How does a binder grip a helical surface where greasy side chains lie among acids and bases? It must cover the nonpolar parts without stripping water from polar groups that then find no partner. Our target is a bacterial Tsi6 domain-containing protein, and our binder is a nanobody. Every complex here is a model, and every binding outcome is a prediction drawn from it.

Target sequence: MTKDKAIDIVVYTLEKSFEILQNNSTWQPIVSVRNQLKYILEALRNENDRFKLNEINIGLYAVREFENDYNDFADRLHEVSGICRLMIKGKL

Starting nanobody: EVQLVESGGGLVQAGGSLRLFCAASGFDIEDDIMAWLRQAPGKRREWVALIDFNGLTDYADSVKDRFTISRDNAKNTVSLQMNSLKPEDTAIYFCARPGPGGGRLWGQGTQVTVSS

Predicted structure:
């Protein structure tokens, strides 16, 4: 996976995070996911540090909150969780 | 070949304890999110416990403080310690790797039966 492809995936997932709930929800799980996606994108672009990558838990939110009603979005969160794992390992 | 195999299920009296094991082959569990799910007769499959590659854990409210997920990276296994078991915990328990696209992987499950 290239850095450019990883950026594309994170951007797409962030855009979807604003589209899946009709009322631009302030529901804690979606707000947390959006904030984490923004941080991941910044870190991937070298616009922020990488110290908080070990605190990213969007994969847990994917299973807990989104799998049943927003399955495609849950799949995108799992993809970004994998990108974070590669970043932590120094492979992105 | 990538697979997950559950073991440790059985019959136990209410209030008792049981430990489930999940052996993974074909991939390293330390790199993935791993989950336990369960399905009771006539009900939808529900998540029970999660552990991610960072070691963060989460639990369904119905099992919180009674169940503990852990992993052994050296043995490539995930386990679920189940304490204070209730008849409502009766189900087939599945080990899973939740994942993107067609990457989700399931074991065949192990039956847990809790008698009153």
């Amino acid at each position: 996976m290239t850095k450019d492809k990883a950026i594309d995936i994170v951007v797409y997932t962030l855009e979807k995070s604003f589209e899946i709930l009709q009322n631009n929800s302030t529901w804690q799980p979606i707000v947390s996911v959006r904030n984490q996606l923004k941080y991941i994108l910044e870190a991937l672009r070298n616009e922020n540090d990488r110290f908080k990558l070990n605190e990213i838990n969007i994969g847990l939110y994917a299973v807990r909150e989104f799998e049943n009603d927003y399955n495609d979005f849950a799949d995108r969160l799992h993809e970004v969780s994998g990108i974070c794992r590669l970043m932590i390992k120094g492979k992105l | 070949e990538v697979q997950l195999v559950e073991s440790g299920g059985g019959l136990v009296q209410a209030g008792g304890s049981l430990r489930l094991f999940c052996a993974a082959s074909g991939f390293d569990i330390e790199d993935d999110i791993m989950a336990w799910l369960r399905q009771a007769p006539g009900k939808r499959r529900e998540w029970v416990a999660l552990i991610d590659f960072n070691g963060l854990t989460d639990y369904a409210d119905s099992v919180k403080d009674r169940f503990t997920i852990s992993r052994d990276n050296a043995k490539n296994t995930v386990s679920l310690q189940m304490n204070s078991l209730k008849p409502e915990d009766t189900a087939i328990y599945f080990c899973a790797r939740p994942g993107p696209g067609g990457g989700r992987l399931w074991g065949q499950g192990t039956q847990v039966t809790v008698s009153s």

Numbering runs sequentially along each chain, without an antibody scheme, and replacements are always in the binder. At the start, binder I33, W47, L50, D52 and P98 cover the target's G59, L60, V63 and R64. Binder D31, D58 and R104 form salt bridges with target K89, R64 and E67, respectively. This is our first working design.

Problem: What follows from F to Q at position 53 (CDR2) with R to H at position 104 (CDR3)?

Solution: Predicted binding is much weaker. Binder F53 lay against target R85, and R104 paired with target E67. The variant has no reliable pose, so we cannot apportion blame.

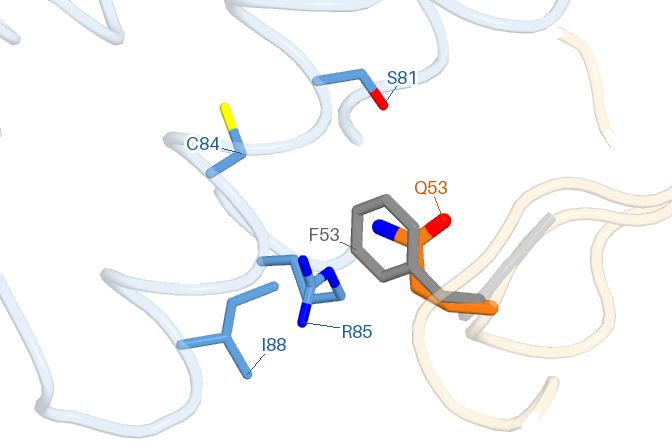
F to Q at position 53, overlaid on the earlier pose near target C84 and R85, with the old side chain gray, the new orange and the target blue. Throughout, dashed lines are the polar contacts of just the one model drawn; the description keeps to bonds found in a majority of the models.

Problem: What about N to F at position 54 (CDR2) with P to T at position 100 (CDR3)?

Solution: The pair is predicted to destabilize the complex. Binder N54 hydrogen-bonded to the backbone of the target's own N54, while P100 rested on target D75, H78 and E79. Phenylalanine's ring cannot make that bond, but the new pose is too uncertain to interpret.

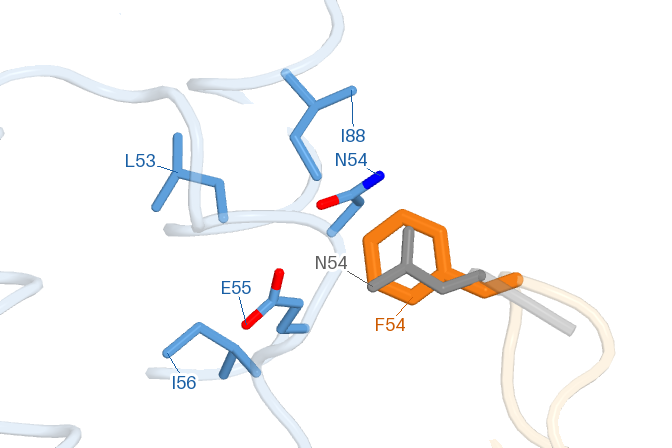
N to F at position 54, beside target L53, N54 and I56.

Problem: And N to S at position 54 with P to I at position 100?

Solution: Predicted affinity is lower, again without a dependable pose. Both steps give up asparagine's amide and proline's rigidity, and either loss could matter.

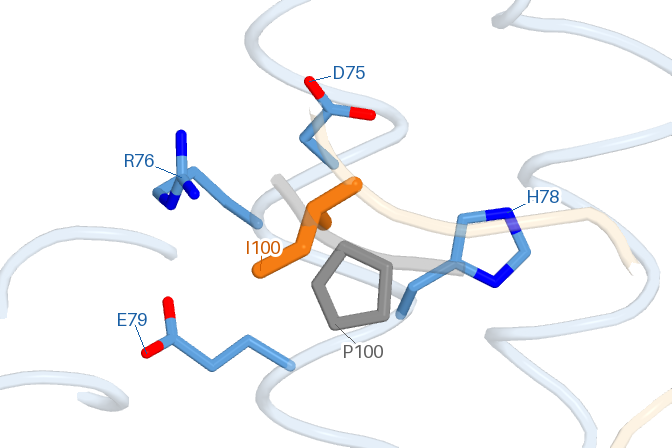
P to I at position 100, near target D75, H78 and E79.

Problem: How does CDR3 take P to D at position 98 with P to N at position 100?

Solution: Predicted binding is reduced, and the pose changes. Where P98 met target V63, aspartate hydrogen-bonds to target H78 and S81; binder N100 only grazes target G82 and L86. Perhaps the prolines helped shape the loop.

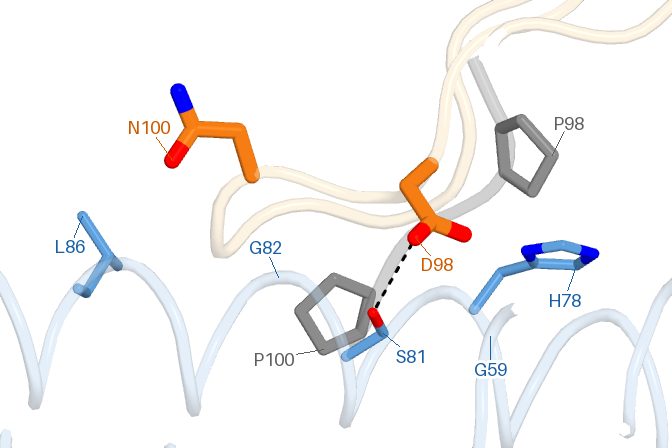
P to D at position 98 and P to N at position 100, with the old binder overlaid on the new pose near target H78, S81 and G82.

Problem: What does I to Y at position 33, in CDR1, do?

Solution: It is predicted to impair binding. Tyrosine keeps isoleucine's contact with target G59 and adds a hydrogen bond to target H78, while binder L56 settles against target L60. These gains leave the decline unexplained.

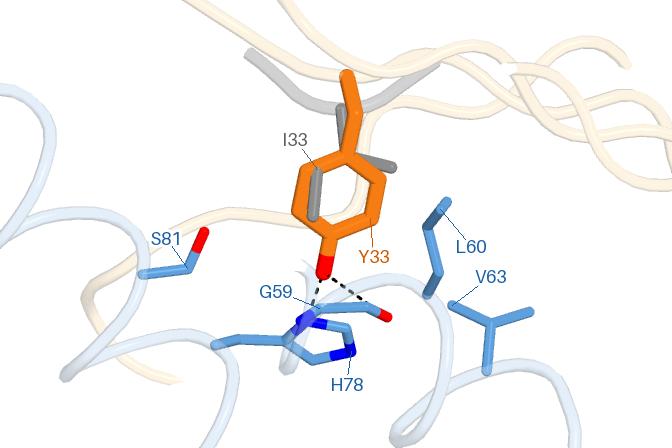
I to Y at position 33, by target G59 and H78.

Problem: How does L to N at position 56, in CDR2, fare?

Solution: Predicted binding is improved, and this becomes the working design. Leucine merely brushed the target, whereas asparagine sits against target N57. Binder N54 adds hydrogen bonds to the backbone of target L53 and I56, and F53 reaches target C84. The amide probably suits this polar edge and lets the loop seat closer.

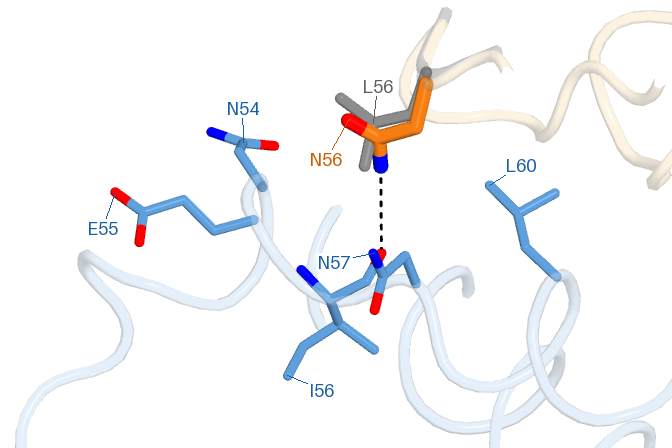
L to N at position 56, near target I56, N57 and L60.

Problem: What happens with R to T at position 104?

Solution: Predicted affinity is far lower. In the current model, arginine hydrogen-bonds to target N71 and pairs with target D75. Short, neutral threonine holds no lasting contact, and binder D31 loses its packing against target R85. Reach and positive charge seem valuable here.

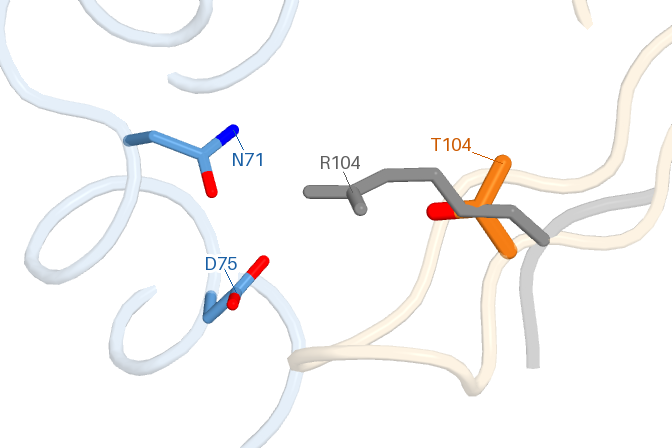
R to T at position 104, with target N71 and D75.

Problem: What about F to M at position 53?

Solution: This is predicted to destabilize the complex. The ring spans target S81, C84, R85 and I88, but methionine keeps only R85; binder R104 also switches from target D75 to E67. A flexible chain apparently covers this patch less well than a broad ring.

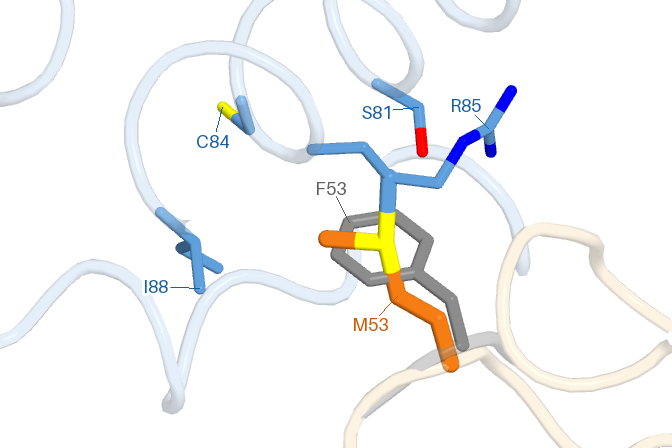
F to M at position 53, facing target S81, C84, R85 and I88.

Problem: Where do L to E at position 50 and F to L at position 53 take us?

Solution: Predicted binding is sharply reduced, with no trustworthy pose. Binder L50 covered target L60 and V63, where a charge would likely be costly, but the ring at 53 goes too, so neither cause is isolated.

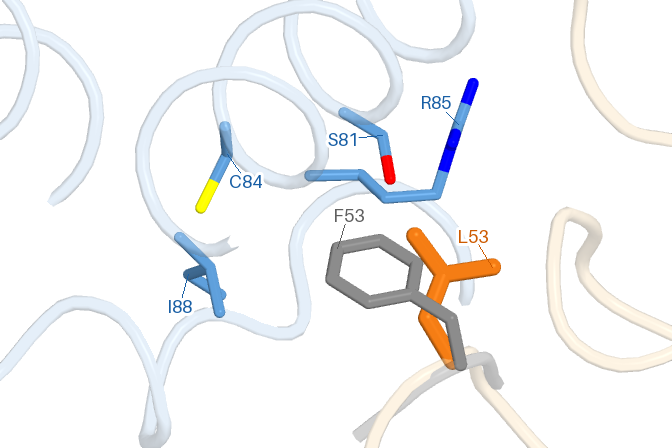
F to L at position 53, overlaid on the earlier pose beside target C84, R85 and I88.

Problem: What comes of I to K at position 33?

Solution: Predicted binding is weaker. Like tyrosine, lysine touches target G59 and extends to H78. Binder F53 loses target S81, and R104 trades target D75 for E67. Long, polar-tipped side chains may fit here less comfortably than a compact hydrocarbon.

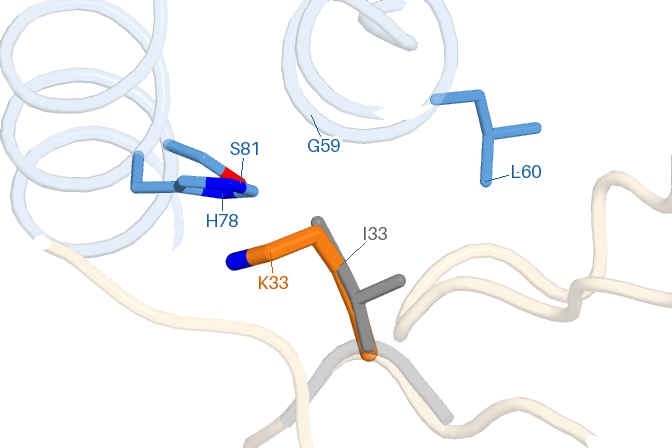
I to K at position 33, near target G59 and H78.

Problem: And N to K at position 54?

Solution: The replacement is predicted to impair binding. Lysine still bonds to the backbone of target N54 and I56, but no longer L53, and binder F53 slips off target S81 and C84. New contacts from binder R44 to target N68 and R104 to target E67 apparently fail to compensate.

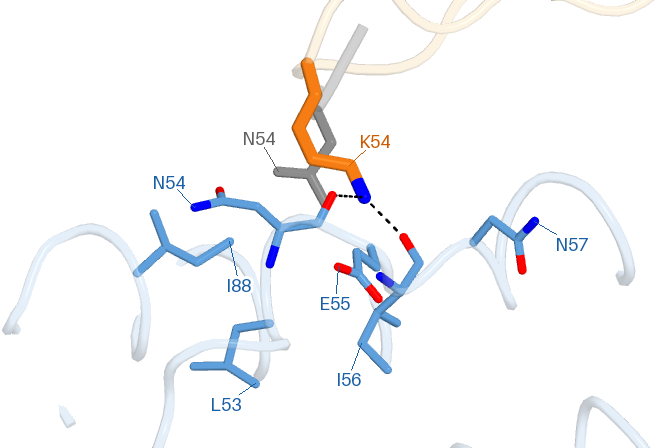
N to K at position 54, alongside target L53, N54 and I56.

Problem: What is the effect of N to D at position 56?

Solution: Predicted affinity is much lower. The contact with target N57 disappears, binder N54 loses its bond to target L53, and F53 loses target S81 and C84. Aspartate has nearly asparagine's shape, so the likely cause is its negative charge or missing hydrogen-bond donor.

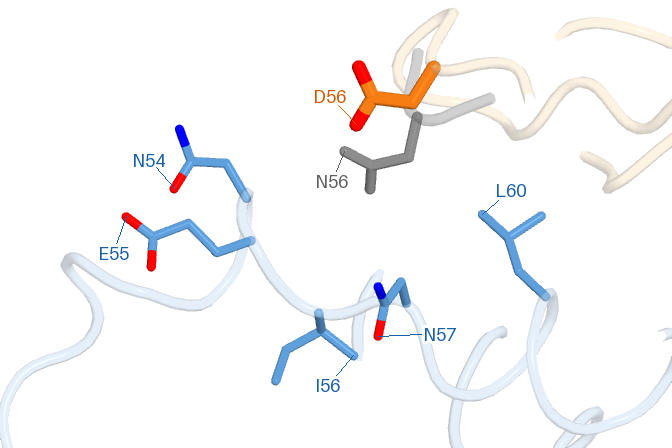
N to D at position 56, near target E55 and N57.

Problem: What follows from P to M at position 98 with G to R at position 101?

Solution: The pair is predicted to stabilize the complex greatly, and we carry both forward. Methionine retains proline's contact with target V63. Glycine hardly reached target D75, but arginine lies along target N71 and D75, forms salt bridges with D72 and D75, and adds a backbone hydrogen bond to D75. Binder R104 pairs with target E67. Charge matching is a plausible explanation, though neither replacement is tested alone.

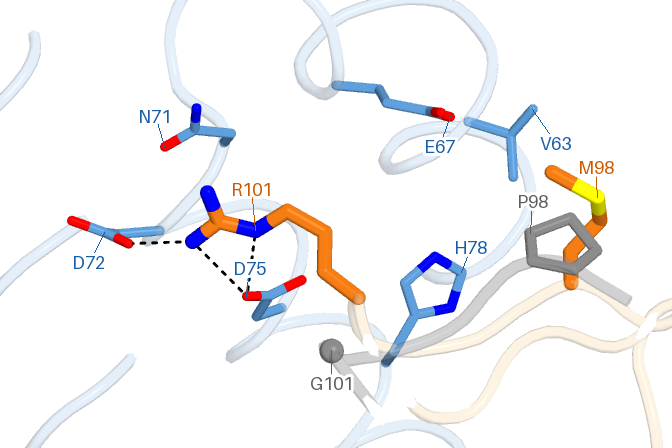
P to M at position 98 and G to R at position 101, with target V63, N71, D72 and D75.

Problem: How about T to I at position 57, in CDR2?

Solution: Predicted binding is stronger, so isoleucine joins the working design. Both residues only skim target L60, and the contacts do not explain the gain.

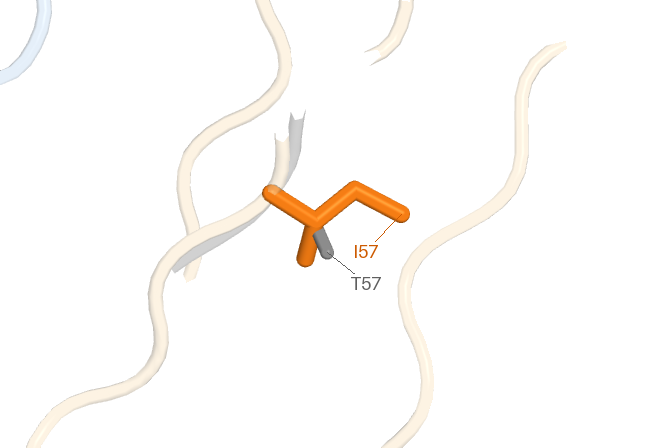
T to I at position 57, with no target residue close enough to draw.

Problem: What of I to L at position 33 with D to A at position 58?

Solution: Predicted affinity is higher, and both are kept. Leucine still covers target G59, and binder D31 gains packing against target K89. Alanine gives up the salt bridge with target R64, so that pairing seems dispensable here, although we cannot credit either replacement separately.

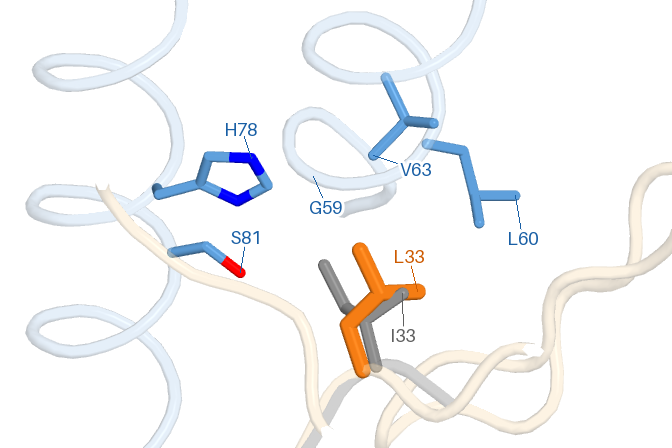
I to L at position 33, near target G59, L60 and V63.

Problem: What does R to T at position 104 do in this background?

Solution: Predicted binding is reduced. The salt bridge with target E67 goes, threonine finds no stable partner, and binder F53 loses target C84. The penalty is milder than before, possibly because R101 now holds the acidic patch.

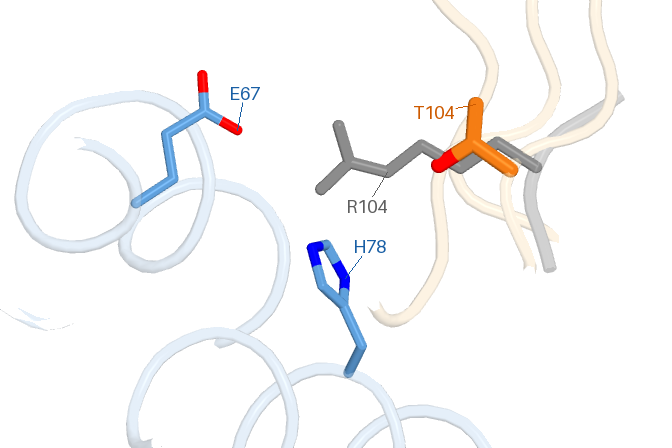
R to T at position 104, with target E67 and H78.

The best design carries L33, N56, I57, A58, M98 and R101, and its predicted binding is far stronger than at the start, with a confidently modeled interface.

Final nanobody: EVQLVESGGGLVQAGGSLRLFCAASGFDIEDDLMAWLRQAPGKRREWVALIDFNGNIAYADSVKDRFTISRDNAKNTVSLQMNSLKPEDTAIYFCARMGPRGGRLWGQGTQVTVSS

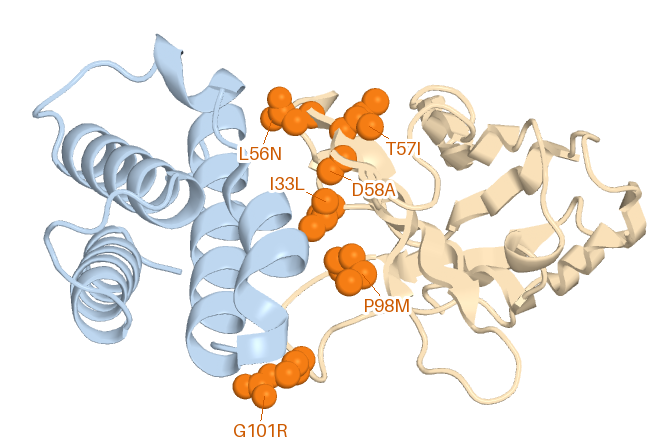
The final complex, target pale blue and binder pale orange, with side chains that differ from the start as orange spheres.

So what does this target want? The predictions favor nonpolar cover over its G59, L60 and V63, supplied by binder L33, W47, L50 and M98, and an aromatic ring at binder position 53 across target S81, C84, R85 and I88. They favor neutral amides at binder positions 54 and 56, bonding to the target backbone from L53 to I56, and isoleucine over threonine at 57.

Around that core, the favored design matches charges: binder R101 and R104 face target D72, D75 and E67, while binder D31 faces target R85 and K89. It keeps P100 against target D75 and H78, though that proline is never replaced alone. The predictions argue against tyrosine or lysine at binder position 33, losing the ring at 53, lysine at 54, aspartate at 56 and a short, neutral residue at 104.